# Mutations in a nanobody directed at a bacterial GIY-YIG domain-containing protein

Target sequence: MECENLRGVVNGKVSEADWWVYMVRAEDQSLYTGITRDVKRRLAEHKSETSGPYRGAKALRGKKKLELVFSLAMTDQSQALKIEYAIKGLRKAHKEALIAGQLSVGELLAKVKEEGGKR

Starting nanobody (VHH) sequence: QVQLVESGGGMVQPGGSLRLSCAASGFTLRLYDMSWVRRAPGKGPEWVSVIDFLGELKSYADSVEGRFTISRDNAKNTLYLQMNSLKPEDTALYYCARIEGYTERRAFYWGQGTQVTVSS

Computed backbone of the complex, before any changes:
Amino acid sequence: MECENLRGVVNGKVSEADWWVYMVRAEDQSLYTGITRDVKRRLAEHKSETSGPYRGAKALRGKKKLELVFSLAMTDQSQALKIEYAIKGLRKAHKEALIAGQLSVGELLAKVKEEGGKR
Amino acid sequence: QVQLVESGGGMVQPGGSLRLSCAASGFTLRLYDMSWVRRAPGKGPEWVSVIDFLGELKSYADSVEGRFTISRDNAKNTLYLQMNSLKPEDTALYYCARIEGYTERRAFYWGQGTQVTVSS
């Protein structure tokens, strides 16, 4: 089965989403995972691009060239938190696999459920 | 091996309806975001619709919004596209695609397609 990239691939319109799981990559190649209701606002906070005191994550304070490298829209905060937790538990190589599309969030969640059931 | 097999295409008059099916094998459909893509004669691929792996979030190209509905039946490992109020410009080869990746230009696995022809 041939796998092809499509020019102009569109992240669909996600008007019903209330929550986002996201990852930010810093210049030093470190990855930060979080959830938010507004990715643009949260990214601006991490970058110190909002007025007032710094409101971003301590882990990202002072880091340069912050890039949004993963985002997943959800309707439910509880699911967003579950996915955030699962991603944070991954080694960096597996986080990079999610970013590259070599691992799906569905596969990650299925694996976590399988391991939790093997007692 | 991963396979996607589209069906349900055919000839239909303007204003008509068709329901496309996509049978997935070699992977578990419910673990993936899925898409429909179409290719009109002499043109490149056009992205039609996406459904997330939970089946809760759906999106559509402007040209089909309000007329087409994407859905999935995870128990049957099958993706669907209900196409209503069809127009001649909807004539195309329709592909089912598995989406890989989350924020940037994405790779797809796609089937061989099913032909939809809308003409009087």

The target is a bacterial GIY-YIG domain-containing protein, or possibly one domain of it. All complexes are modeled, and all binding outcomes are predicted from them rather than measured. Residues are numbered sequentially along each chain, not by an antibody scheme.

The site spans helices, strands and loops. In the starting design, CDR1 lies against target S104, G106 and E107, while CDR2 reaches from target V105 across A73 and T75 to the loop around K13. CDR3 meets the target strand at V69, F70 and L72, and framework residues cover target L6 and V10. All mutations are in the binder, and each design is made from the best design so far.

## Design 1: L31F and E100V

Carrying L31F and E100V, the binder is predicted to bind more strongly than the starting design. In CDR1, F31 keeps the backbone hydrogen bond to target S104 and the contacts with G106 and E107, and also reaches A110. In CDR3, E100 only grazes target G101, whereas V100 rests against it. Valine may suit this uncharged stretch of loop better than a carboxylate, although neither mutation is tested alone. A salt bridge from binder E65 to target K13 is lost. Both mutations are carried forward.

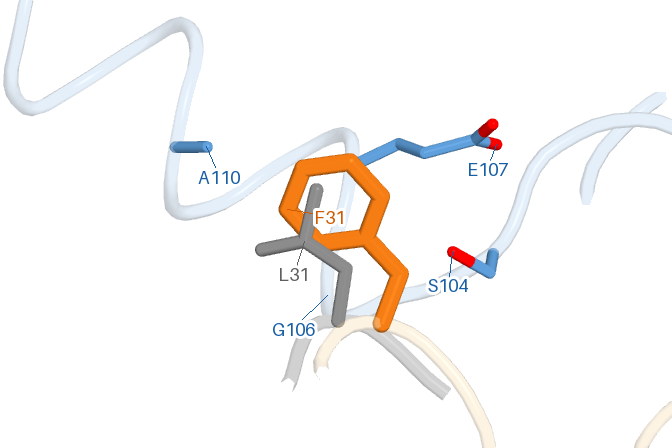
L31F, with the old side chain in gray, the new one in orange, and target S104, G106, E107 and A110 in blue. In every panel, a dashed line is a polar contact in that particular model; the text follows the consensus of the predictions, so the two can differ.

## Design 2: V50M and Y102Q

Against the best design so far, V50M with Y102Q is predicted to lose heavily on binding. Y102 in CDR3 lies against target F70, L72, S104 and V105 and hydrogen-bonds to the backbones of S71 and V105, while V50 in CDR2 only brushes target V10. The variant cannot be placed reliably, so its contacts are unknown. Removing a ring from this largely hydrophobic patch is a plausible cause, but the longer methionine may contribute. Neither mutation is kept.

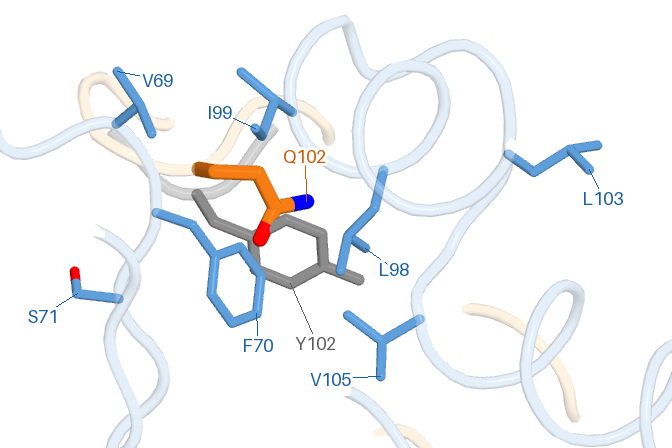
Y102Q beside target V69, F70, S71, L98 and V105.

## Design 3: Y102F and F108G

Predicted affinity with Y102F and F108G declines from that of the best design so far, and both are dropped. Phenylalanine retains the ring of Y102 but lacks the hydroxyl that presumably bonds to the backbone of target V105. Binder F108 has only marginal contact with target L6, though glycine there could loosen CDR3. No dependable complex is available to distinguish these explanations.

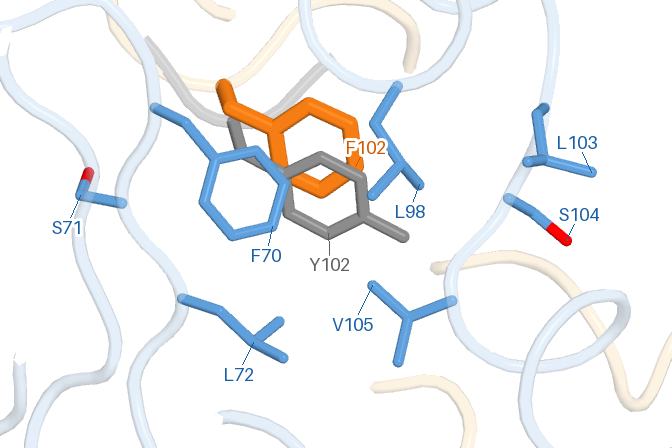
Y102F among target F70, S71, L72, S104 and V105.

## Design 4: F31L and A107R

With F31L and A107R, the binder forms a stronger modeled interaction than the best design so far. The restored L31 makes the same contacts as F31, including target A110, so the ring appears unnecessary. In CDR3, A107 barely reaches target R7, whereas R107 lies against target G101, and binder V100 gains contact with target S104. The long arginine side chain may help cover this loop. The new best design so far differs from the start by E100V and A107R.

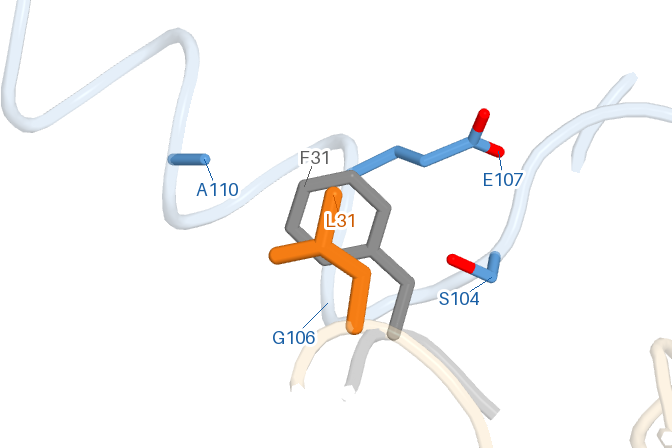
F31L beside target S104, G106, E107 and A110.

## Design 5: F53L and Y109M

F53L with Y109M is expected to lose to the best design so far by a wide margin. F53 in CDR2 sits on the target helix at V105, G106 and L109, while Y109 in CDR3 has no persistent partner. Leucine may cover the helix less well than a flat ring, but the variant's binding geometry is unresolved. Both mutations are discarded.

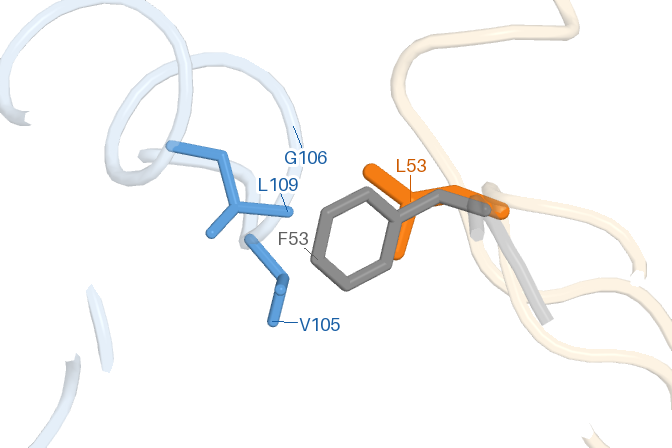
F53L beside target V105, G106 and L109.

## Design 6: S59E and Y109D

For S59E and Y109D, computed affinity falls below that of the best design so far. S59 in CDR2 skims target K13 and V14, whereas E59 contacts K13 and hydrogen-bonds to target S15. Binder D109, like the tyrosine, makes no stable contact. Elsewhere, the binder gains contacts with target L72 and F70, but V100 leaves target S104 and R107 leaves target G101. These losses, or the added negative charge, may outweigh the new hydrogen bond. Neither mutation is retained.

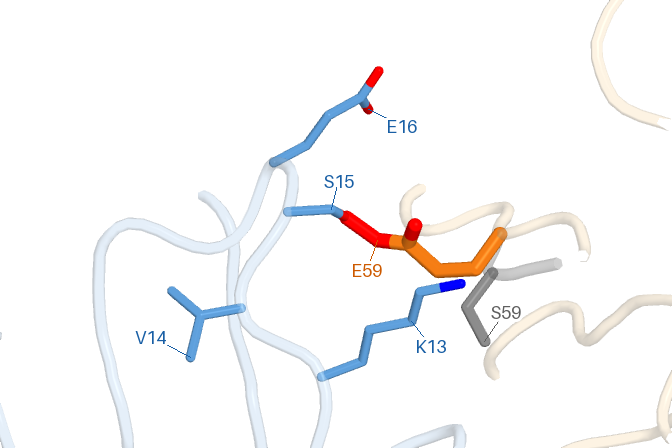
S59E beside target K13, V14, S15 and E16.

## Design 7: L57Y and S59A

Carrying L57Y and S59A, the binder is predicted to bind far more weakly than the best design so far, which stands. L57 in CDR2 fits between a target loop (V14, E16, A17) and target A73, M74 and T75. Y57 keeps only V14 and A17, and A59 has no lasting contact. The hydrogen bond from binder E56 to target T75 disappears, as do the contacts of binder R106 and R107. Tyrosine probably fits this space poorly, though the loss of serine may also matter.

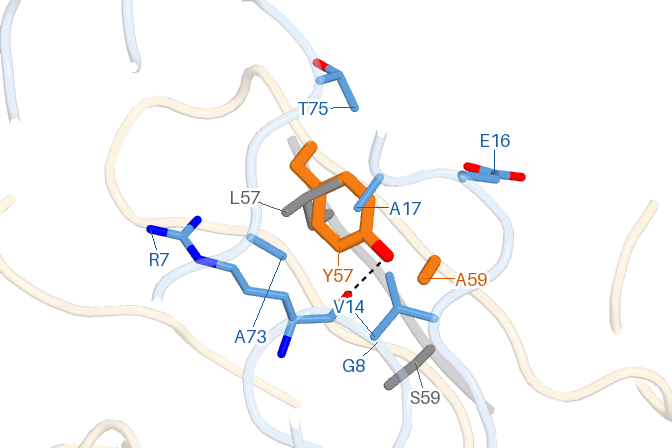
L57Y and S59A near target V14, E16, A17, A73 and T75.

## Design 8: R106S and Y109F

Against the best design so far, R106S with Y109F likely loses on predicted binding. In CDR3, R106 rests on target V10, whereas S106 meets target N5 instead, and F109 makes only a glancing contact with target M1. The short serine may not replace the surface that arginine covers. The pair is dropped.

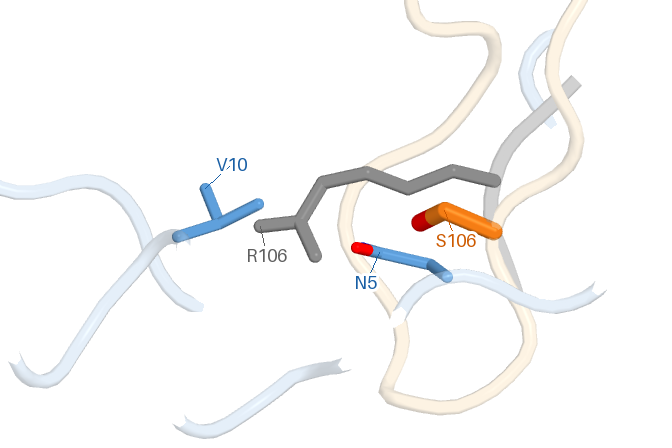
R106S with target N5 and V10.

## Design 9: V100Y and F108I

The affinity prediction for V100Y and F108I is a steep decline from the best design so far. Binder V100 nestles against target G101, L103 and S104, and binder F108 now lies along target C3, E4 and N5. Tyrosine could crowd the first site and isoleucine could fit the second poorly, but no reliable complex emerges to support either reading. Neither mutation is kept.

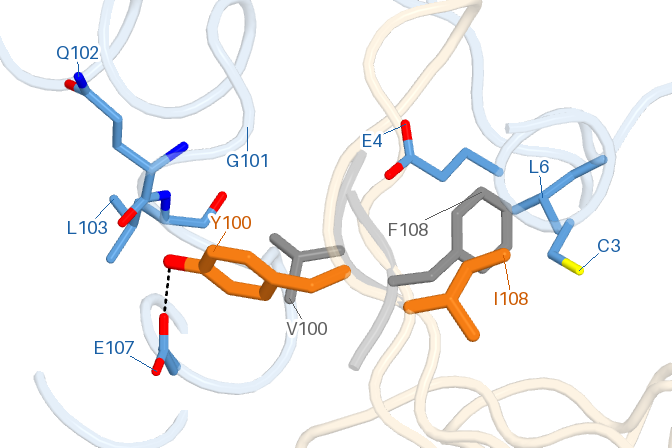
V100Y and F108I near target C3, E4, L6, G101 and L103.

## Design 10: F53L and Y102F

With F53L and Y102F, the modeled interaction is far weaker than that of the best design so far. Binder F53 and Y102 both touch target V105, so removing one ring and the other's hydroxyl may undermine a shared patch. The variant's placement is uncertain. Each mutation also appears in an earlier unfavorable design, which is suggestive but isolates neither. Both are discarded.

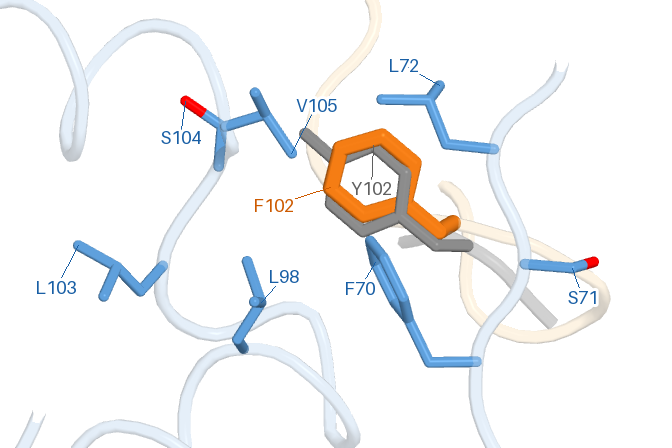
Y102F beside target F70, L72, L98, L103 and V105.

## Design 11: K58G and Y109F

K58G with Y109F is predicted to lose on binding to the best design so far. Binder K58 only brushes target K13, and neither new residue engages the target consistently. The neighboring L57, however, loses target V14, A17 and A73, even as binder F53 gains target L72. Glycine may make CDR2 too flexible to hold L57 in place. Neither mutation is carried forward.

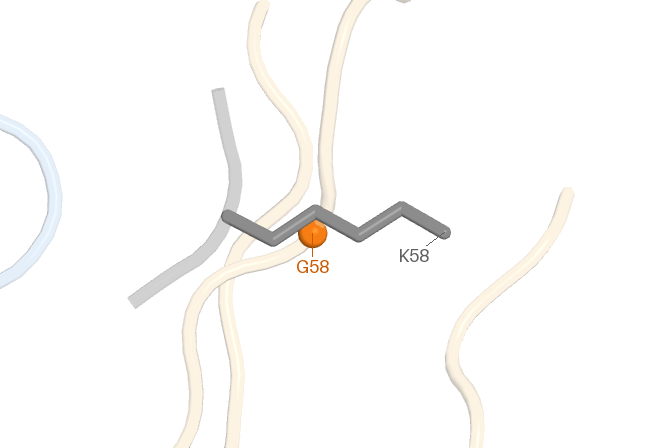
K58G, with no target residue near enough to be drawn.

## Design 12: Y32K and L57R

Computed affinity with Y32K and L57R drops far below that of the best design so far. Y32 in CDR1 contacts target S104 and E107 and hydrogen-bonds to the latter, while K32 offers only a salt bridge to E107. R57 retains just target A73 from the leucine's broad footprint, and binder V100 and R107 also lose contacts. The new charge pair apparently cannot repay the lost packing, and both mutations are dropped.

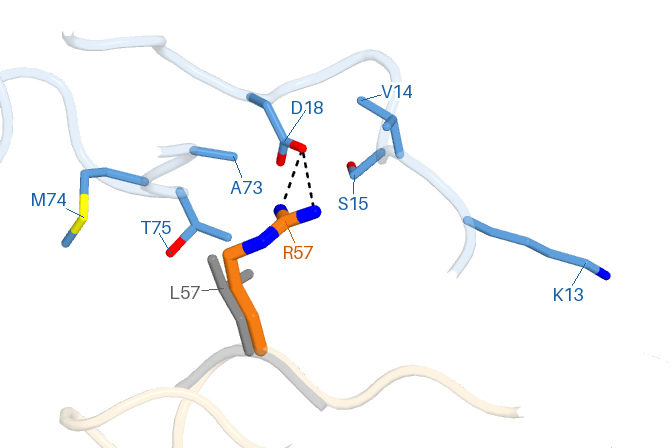
L57R near target K13, V14, A73, M74 and T75.

## Design 13: F53Y and R106F

Carrying F53Y and R106F, the binder is expected to bind much more weakly than the best design so far. F53Y adds a hydroxyl to a ring facing nonpolar target V105 and L109, where burying it could be costly. R106F puts a rigid ring in place of the flexible chain lying on target V10. Without a trustworthy complex, the cause remains open. Neither mutation is kept.

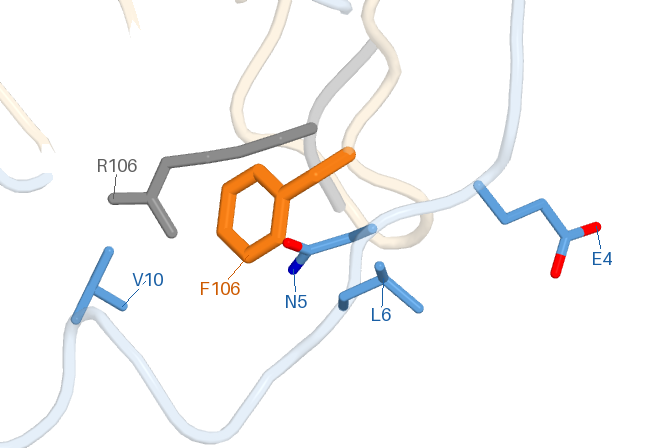
R106F, superimposed on the earlier design's pose, with target E4, N5, L6 and V10.

## Design 14: L31D and R106S

Against the best design so far, L31D with R106S is predicted to lose by a large margin, and both are discarded. Binder L31 lies against target G106, E107 and A110, so aspartate would remove hydrophobic surface and bring a negative charge near E107. R106S may again give up target V10. These are inferences from the parent complex, because the variant has no well-defined placement.

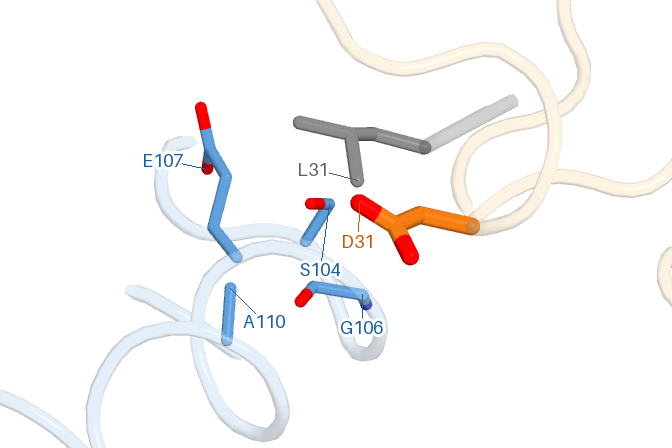
L31D beside target S104, G106, E107 and A110.

## Design 15: V100W and Y109L

For V100W and Y109L, predicted affinity declines from the best design so far. W100 keeps the valine's contacts with target G101 and S104 and hydrogen-bonds to the G101 backbone, but loses target L103. Binder L109 just reaches target C3. In the framework, W47 leaves target L6 and W110 leaves target M1, suggesting that the binder may shift to accommodate the larger ring. Neither mutation is retained.

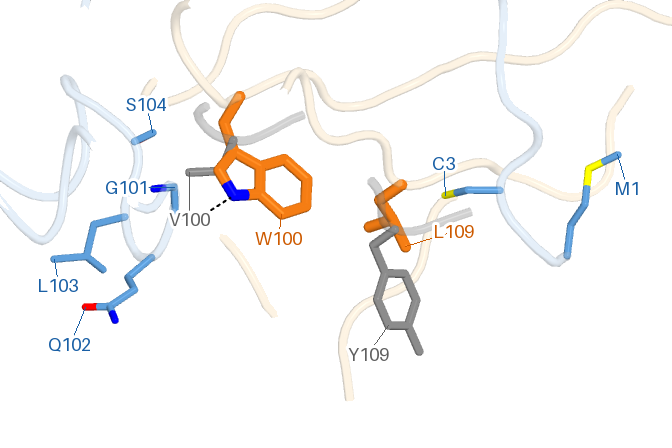
V100W and Y109L near target M1, C3, G101, L103 and S104.

## Design 16: T103V and E104L

With T103V and E104L, the binder forms a stronger predicted interaction than the best design so far. In CDR3, T103 contacts target V69, whereas the similarly shaped but nonpolar V103 also meets target F70 and S71. E104 has a backbone hydrogen bond to target N5, while L104 instead lies against target V69. Better hydrophobic coverage of the strand plausibly outweighs the contacts lost between binder W47 and target L6 and between binder R106 and target V10. Both mutations are kept.

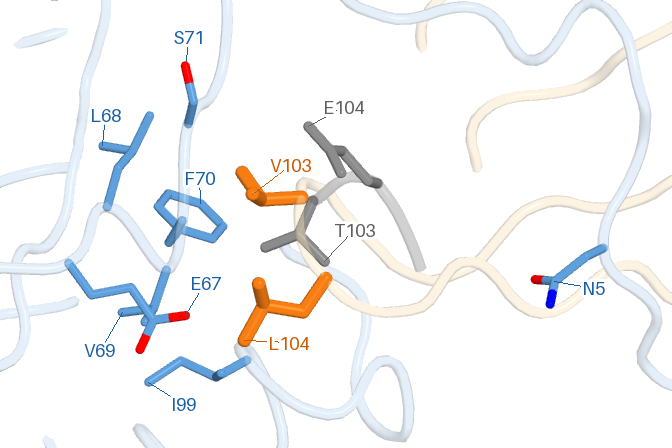
T103V and E104L near target N5, V69, F70 and S71.

## Final design: E100V, T103V, E104L and A107R

Design 16 is the best overall, with far better predicted binding than the start and a moderately confident modeled interface.

Final sequence: QVQLVESGGGMVQPGGSLRLSCAASGFTLRLYDMSWVRRAPGKGPEWVSVIDFLGELKSYADSVEGRFTISRDNAKNTLYLQMNSLKPEDTALYYCARIVGYVLRRRFYWGQGTQVTVSS

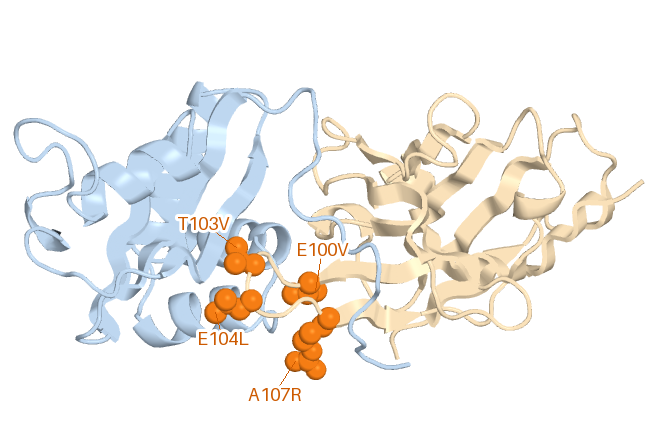
The final complex, with the target in pale blue, the binder in pale orange, and E100V, T103V, E104L and A107R as orange spheres.

## What the target wants from a binder

The predictions favor aliphatic side chains in CDR3: V100 against the target loop at G101 and L103, and V103 and L104 against the target strand around V69. Binder R107 accompanies an improvement, although its contact with target G101 is not evident in the final model. Because mutations come in pairs, preferences at single positions are inferences.

The favored designs also preserve an aromatic core, with Y102 on target F70, L72 and V105, F53 on target V105 and G106, and Y32 hydrogen-bonded to target E107. Binder L31 covers the helix near target A110, L57 bridges the target's V14 loop and A73 strand, and E56 hydrogen-bonds to target T75. Hydrophobic framework residues and binder F108 cover target L6, with binder W47 on target V10.

The predictions disfavor altering that core, placing aspartate at binder position 31, tyrosine or arginine at 57, large rings at 100, or glycine at 58 or 108. Designs that replace binder S59, R106 or Y109 also fare worse, though their partner mutations may be responsible. On this target, a new hydrogen bond or salt bridge is not predicted to help when established packing is lost with it.